Side-chain changes in a nanobody against a tail assembly chaperone

The surface this nanobody covers on its target, a tail assembly chaperone protein, is mostly helical. Alanine, methionine and valine side chains offer a nonpolar patch, accompanied by threonines and charged residues. Every structure and binding outcome described here is computed, with nothing measured.

Target sequence: MRTGKITVNGLDYITCLSTRVLVALEERGGDADKELARIMKSAKLSDLFWLLAQMIDAGNRYAKLEGLENPGTLSLDELMDTMGPDDYEGMTTAMTETVRAGTTPTVEAKPGKGSRKNAETSREDG

Starting binder: EVQLVESGGGLVQAGGSLRLSCAASGFTAIFRVDYWYRQAPGKEREWVAAISDSGNTNYADSVKGRFTISRDNSKNTVYLQMNSLKPEDTAVYYCNVFTLGGDRDIEDYWGQGTQVTVSS

Here is the predicted structure of the unmutated complex.
């Protein structure tokens, strides 16, 4: 399972989008994929910090299983008390990369005419 | 049917400017992030810039202050304005689009790349 990382107060925490996080999302919003997308789209701080805390906790659990060094976990409250506005762009970037690391195969989209076959394809190609 | 159409690469003298474009179509998503990556010959692909669904931008340290990523939602096109180009910026530049909540749960799309060559 591929992992991500977030730096908080100079310490690098392992993050991951494990099955535990997906179950937590499912319990929160009924559909894990849609709840994840809603949280990332809305960028509402309470949702983002909740999800980040889940990812950090899952990362620490993964580190213990794999014998990796890791500072531990950070709770929702600890994140809200230690991170400020200057951290938010880095936070959302790290969370996006954690989702990318934990998910789906790369789908290569071809460029337009003359450069790729699939680039000319629309929903209507025959 | 996802399409990414990259353009704007070419040969430019050091200190010059180029604007890369990536027109995207054929997907739907609740959440989307657009990226530019680059790969020089014999090196690993490296991240250059990102623009989030909300318009927040982020850059690799090596390009901060020189490159600007932007998105025109009406044209579904992402741009990379590259100023003060250096020979070290010579690479194939790749457009990358990451999506959540579309018809297929999570998608990660890559273009074929466009060459940027900066001469001294």
């Amino acid at each position: 399972m591929r992992t991500g990382k977030i730096t908080v107060n100079g310490l690098d925490y392992i993050t991951c989008l494990s099955t535990r996080v997906l179950v937590a999302l499912e319990e929160r919003g009924g559909d894990a994929d849609k709840e994840l997308a809603r949280i990332m789209k809305s960028a509402k701080l309470s949702d983002l910090f909740w999800l980040l805390a889940q990812m950090i906790d899952a990362g620490n659990r993964y580190a213990k299983l794999e014998g990796l060094e890791n500072p531990g976990t950070l709770s929702l409250d600890e994140l809200m008390d230690t991170m400020g506005p200057d951290d938010y762009e880095g936070m959302t970037t790290a969370m996006t990369e954690t989702v990318r690391a934990g998910t789906t195969p790369t789908v290569e989209a071809k460029p337009g005419k003359g450069s790729r076959k699939n680039a000319e394809t629309s929903r209507e190609d025959g | 049917e996802v399409q990414l159409v990259e353009s704007g690469g070419g040969l430019v003298q050091a200190g010059g400017s180029l604007r890369l474009s990536c027109a995207a179509s054929g997907f739907t998503a609740i959440f989307r992030v657009d990226y530019w990556y680059r790969q020089a010959p014999g090196k690993e692909r490296e991240w250059v810039a990102a623009i989030s669904d909300s318009g927040n931008t982020n850059y690799a340290d090596s390009v901060k202050g020189r490159f600007t990523i932007s998105r025109d939602n009406s044209k579904n096109t992402v741009y990379l304005q590259m100023n003060s180009l250096k020979p070290e910026d010579t690479a194939v530049y790749y457009c990358n689009v990451f999506t959540l909540g579309g018809d297929r749960d999570i998608e990660d799309y890559w273009g074929q790349g466009t060459q940027v060559t900066v001469s001294s």

Numbering runs sequentially along each chain, with no antibody scheme. Target residues are labelled as such, and all others are the binder's. At the start, Ile30 and Phe31 in the CDR1 loop and Phe98 and Leu100 in CDR3 cover the area around target Ala37, Met40 and Val99, while Asp53 and Asp108 pair with target Lys41 and Arg100, respectively. Each mutant is built on the current lead, initially this design, and compared with it.

The predicted consequence of Asp53Glu + Phe98His + Tyr109Leu is greatly weakened binding. Glutamate lengthens the side chain that pairs with target Lys41, and histidine puts a more polar ring where Phe98 rests on target Thr96, Val99 and Arg100. Tyr109 has no lasting contact to lose. The mutant cannot be placed reliably on the target, and the changes cannot be judged separately.

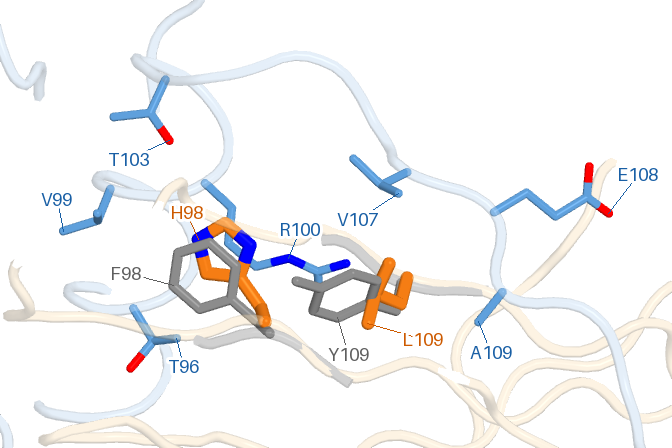
Phe98His and Tyr109Leu near target Val99, Arg100 and Val107, with old side chains gray, new ones orange and target residues blue. Here and below, any dashes link polar atoms that lie close in one sampled model; the text counts only contacts that most of the models share.

If the binder is given Leu100Tyr, it is expected to bind far worse. Leu100 lies against target Ala37 and Met40. No dependable pose emerges with tyrosine, whose rigid ring and hydroxyl may fit this nonpolar spot poorly.

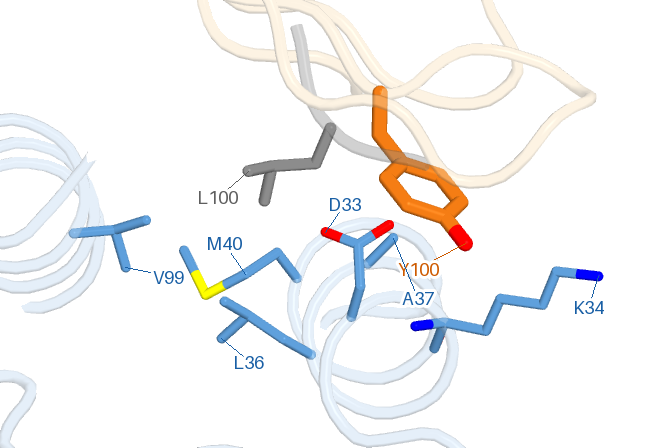
Leu100Tyr beside target Leu36, Ala37 and Met40.

Binding after Phe98Ile is predicted to fall sharply. Isoleucine is still hydrophobic, but it is shorter and lacks the flat face that spans target Thr96, Val99 and Arg100. Its own contacts are uncertain, though the result suggests that hydrophobicity alone is insufficient here.

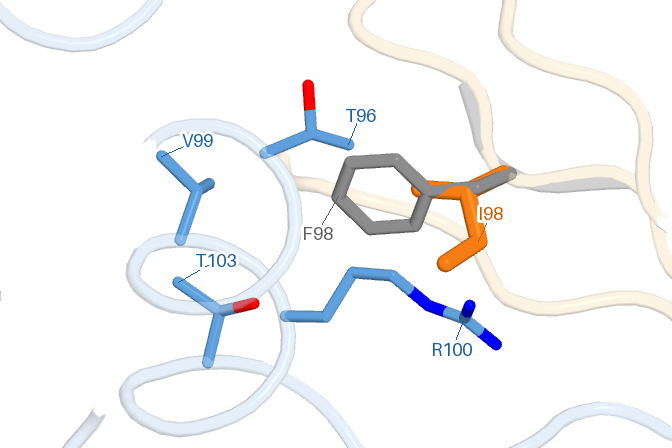
Phe98Ile with target Thr96, Val99 and Arg100.

The computed affinity of Asn58Ser + Ile106Thr + Glu107Gly comes out behind the current lead's. Shorter serine may miss the hydrogen bond Asn58 makes to target Thr93, and threonine offers target Thr103 less nonpolar surface than Ile106 does. Glu107 has no steady partner. Without a trustworthy pose, the cause stays open.

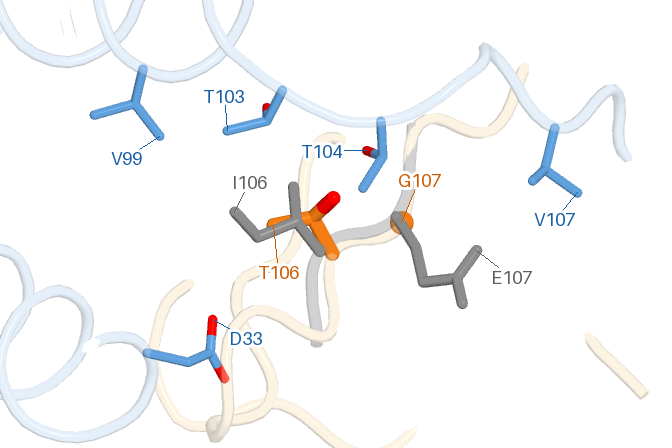
Ile106Thr and Glu107Gly near target Thr103 and Thr104.

The modelled consequence of Leu100Trp is much weaker binding, with no settled pose. Both tyrosine and tryptophan now fare badly in place of leucine, which suggests limited room beside target Ala37 and Met40.

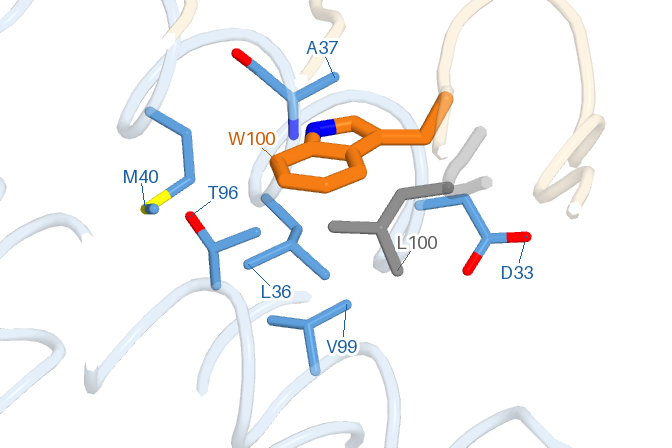
Leu100Trp among target Leu36, Ala37, Met40 and Val99.

Given Asp53Trp + Asn58Ser + Ile106Lys, the binder is predicted to bind far worse. Tryptophan cannot form the salt bridge to target Lys41, serine shortens the reach to target Thr93, and lysine brings charge to the packing site at target Thr103. Any of these could contribute, and the new contacts are unresolved.

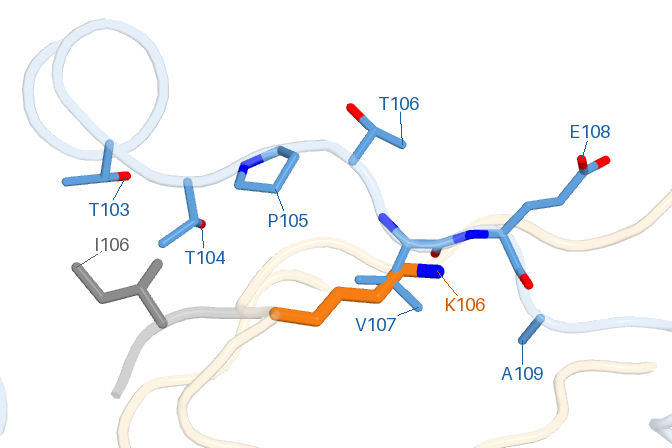
Ile106Lys alongside target Thr103, Thr104 and Pro105.

Modelled binding after Phe98Trp + Leu100Tyr + Ile106Thr is greatly reduced. The side chains facing target Val99 and Met40 grow, while the one facing target Thr103 shrinks, and no convincing pose results. Leu100Tyr is already costly alone, so this says little about its companions.

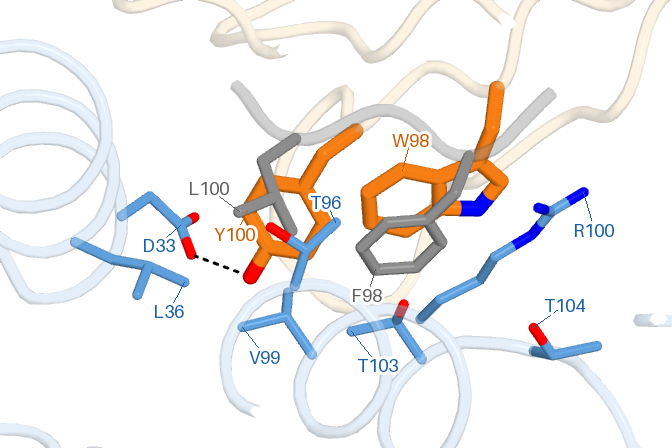
Phe98Trp and Leu100Tyr with target Leu36, Val99 and Arg100.

The predicted affinity of Val33Ile + Tyr35Asn + Phe98Gln falls far behind the current lead's. Val33 meets target Thr96, while Tyr35 hydrogen-bonds to target Glu97 and, like Phe98, lies against target Arg100. Aromatic rings often suit arginine's flat, charged end, so replacing them with amides plausibly hurts, though the mutant's placement is unclear.

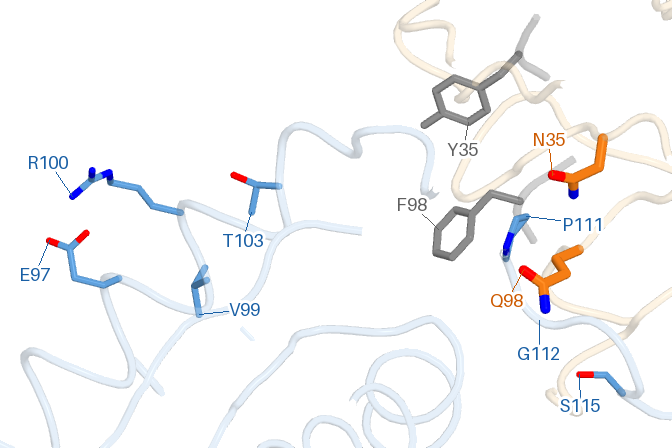
Phe98Gln and Tyr35Asn near target Glu97, Val99 and Arg100.

The expected consequence of Phe31Leu + Gly101Asp + Tyr109Val is a large loss of binding. Leucine removes the ring covering target Met40 and Lys41, and aspartate adds bulk and charge where Gly101 just grazes target Ala37. Tyr109 has no regular partner. No reliable pose sorts out these effects, and the starting design remains the current lead.

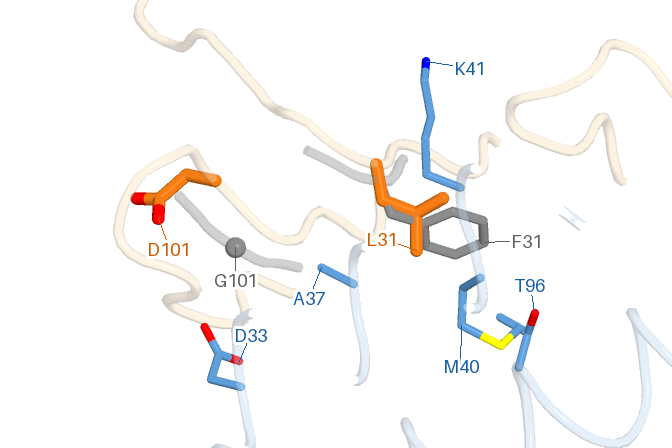
Phe31Leu and Gly101Asp beside target Ala37, Met40 and Lys41.

If the binder is given Ser52Leu + Asn58Asp + Ile106Ser, it is predicted to bind better. Ser52 has no steady contact, whereas Leu52 brushes target Thr92, Thr93 and Thr96. Position 58 trades its hydrogen bond to target Thr93 for a salt bridge with target Lys110. Ser106 replaces packing against target Thr103 with a hydrogen bond to that residue's backbone.

The pose also shifts: Phe31 takes over from Phe98 on target Thr96, and Leu100 reaches target Val99. The new polar pairings and rearranged packing may both help, but no single change can claim the gain. All three are carried forward in the current lead.

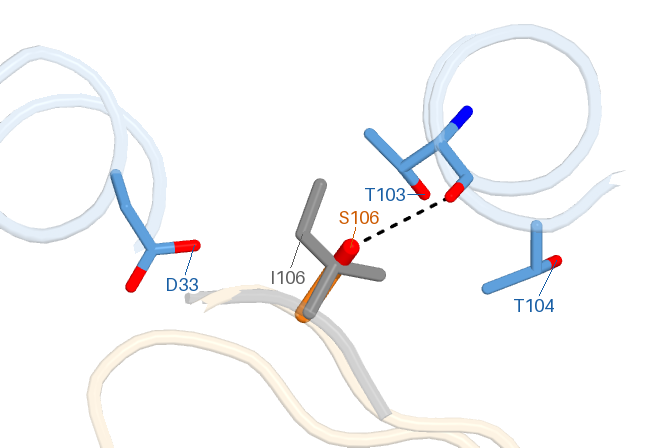
Ile106Ser with target Asp33, Thr103 and Thr104.

Binding after Leu100Tyr, made on this new lead, is again predicted to drop steeply. Leucine now nestles among target Leu36, Ala37, Met40 and Val99, while the tyrosine mutant finds no clear placement. A loss in both backgrounds strengthens the inference that this patch prefers a compact aliphatic side chain.

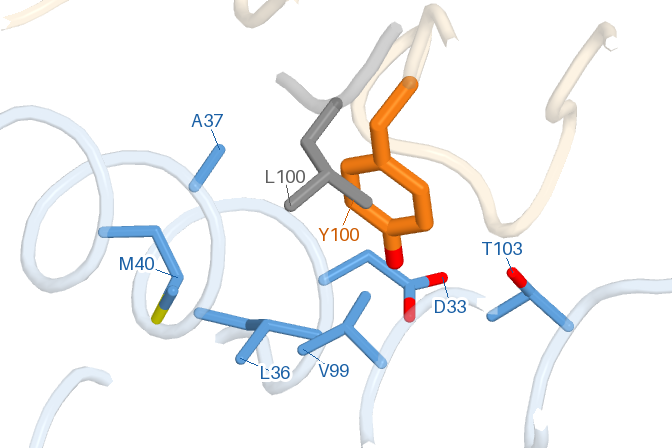
Leu100Tyr among target Leu36, Ala37, Met40 and Val99.

The modelled affinity of Ile30Leu + Val33Thr + Asp103Tyr comes out far behind the current lead's. Ile30 rests on target Ala37 and Lys41, Val33 only skims target Thr96, and Asp103 has no stable contact. That makes position 30 a suspect, but the mutant's pose is too uncertain to tell.

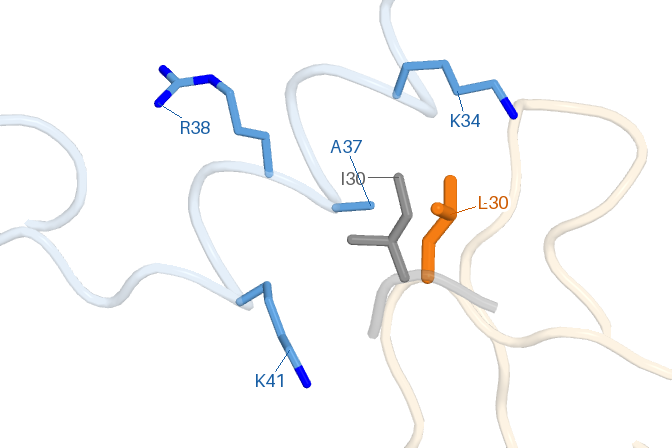
Ile30Leu near target Ala37, Arg38 and Lys41.

The computed consequence of Ile30Leu + Val33Thr + Gly101Arg is severely weakened binding. The backbone of Gly101 hydrogen-bonds to target Asp33. Arginine could in principle pair with that acid, but might also distort the loop. With no dependable pose and the same two CDR1 changes present, its effect is unknown.

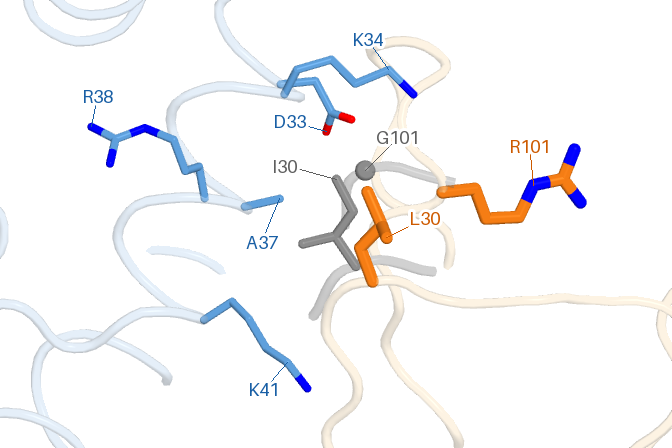
Ile30Leu and Gly101Arg with target Asp33, Ala37 and Lys41.

Given Ile30Leu alone, the binder is expected to bind far worse, and its placement becomes uncertain. Leucine matches isoleucine in size but branches farther from the backbone, so the fit against target Ala37 and Lys41, or the loop's shape, may depend on that branching. This change could suffice to explain the previous two losses.

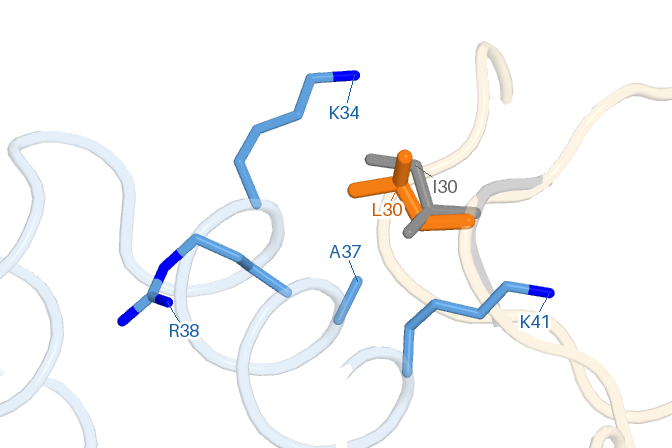
Ile30Leu beside target Lys34, Ala37, Arg38 and Lys41.

Predicted binding after Glu107Gly is improved. Glu107 only grazes target Thr104, and glycine makes no lasting contact. The pose shifts, with Phe31 gaining contact with target Lys41 and Phe98 leaving target Thr104. These contacts do not readily explain the gain, though glycine may let CDR3 relax. The change is kept in the current lead. It also appeared in an earlier losing combination, a reminder that a group's result need not apply to each member.

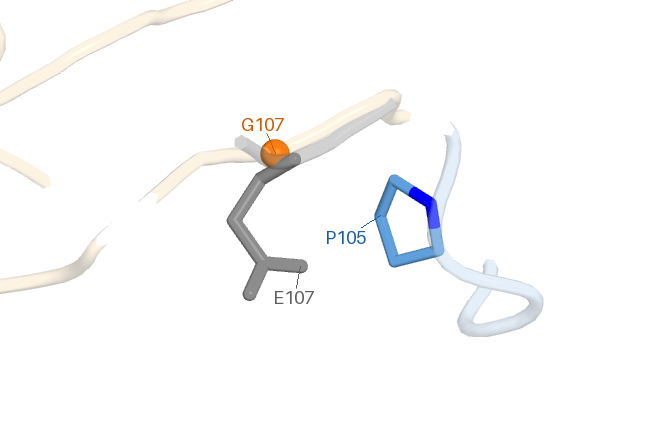
Glu107Gly near target Pro105.

The computed affinity of Phe31Pro + Leu52Ile + Phe98Met trails the current lead's by a wide margin. Proline constrains the backbone and removes the ring covering target Met40, Lys41 and Thr96. Methionine replaces the ring against target Val99 and Arg100, while position 52 has only light contact with target Thr92 and Thr93 to lose. The missing rings are plausible causes, but no firm pose supports this, and the changes are dropped.

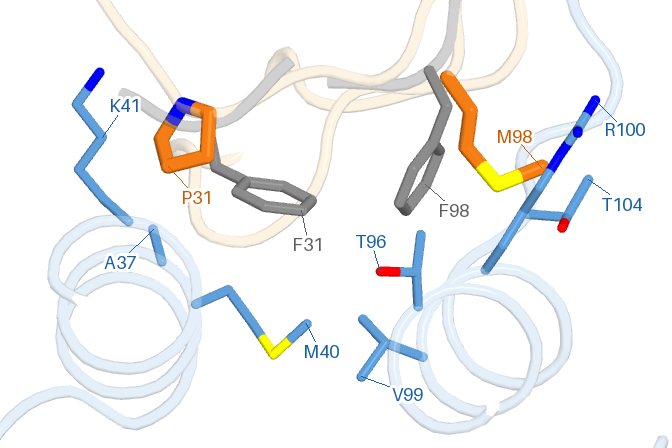
Phe31Pro and Phe98Met with target Met40, Lys41, Val99 and Arg100.

The best design overall carries Ser52Leu + Asn58Asp + Ile106Ser + Glu107Gly. It is predicted to bind far better than the start, with moderate confidence in its modelled interface.

Final binder: EVQLVESGGGLVQAGGSLRLSCAASGFTAIFRVDYWYRQAPGKEREWVAAILDSGNTDYADSVKGRFTISRDNSKNTVYLQMNSLKPEDTAVYYCNVFTLGGDRDSGDYWGQGTQVTVSS

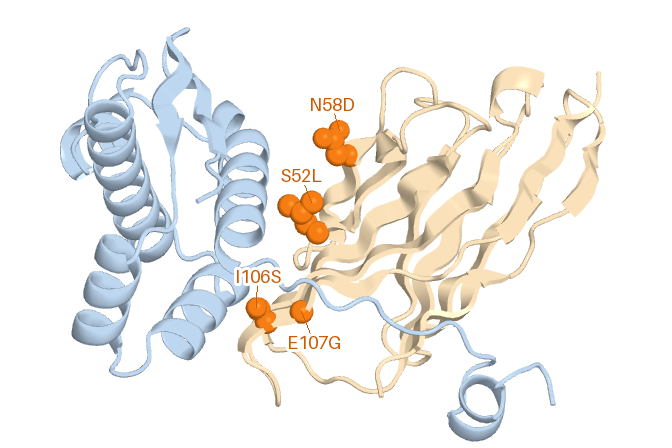
The whole final complex, with the target pale blue, the binder pale orange and side chains that differ from the start as orange spheres.

For this target, the predictions favor closely fitted hydrophobic side chains: Ile30 on target Ala37 and Lys41, Phe98 on target Val99 and Arg100, and Leu100 among target Leu36, Ala37, Met40 and Val99. Single changes support each of these. Phe31, on target Met40, Lys41 and Thr96, also looks worth keeping, though it is altered only in combinations.

Around that core, the models place polar partners for the target's charges: Asp53 for target Lys41, Tyr35 for target Glu97, and Tyr35, Tyr37, Asn96 and Asp108 for target Arg100. The predicted gains come from outside the core, through glycine at 107 and through Leu52, Asp58 and Ser106 as a set, although that set's new contacts are not among the main ones in the final interface. The predictions argue against large aromatics at 100, giving up the phenyl ring at 98, and even the seemingly mild move from isoleucine to leucine at 30.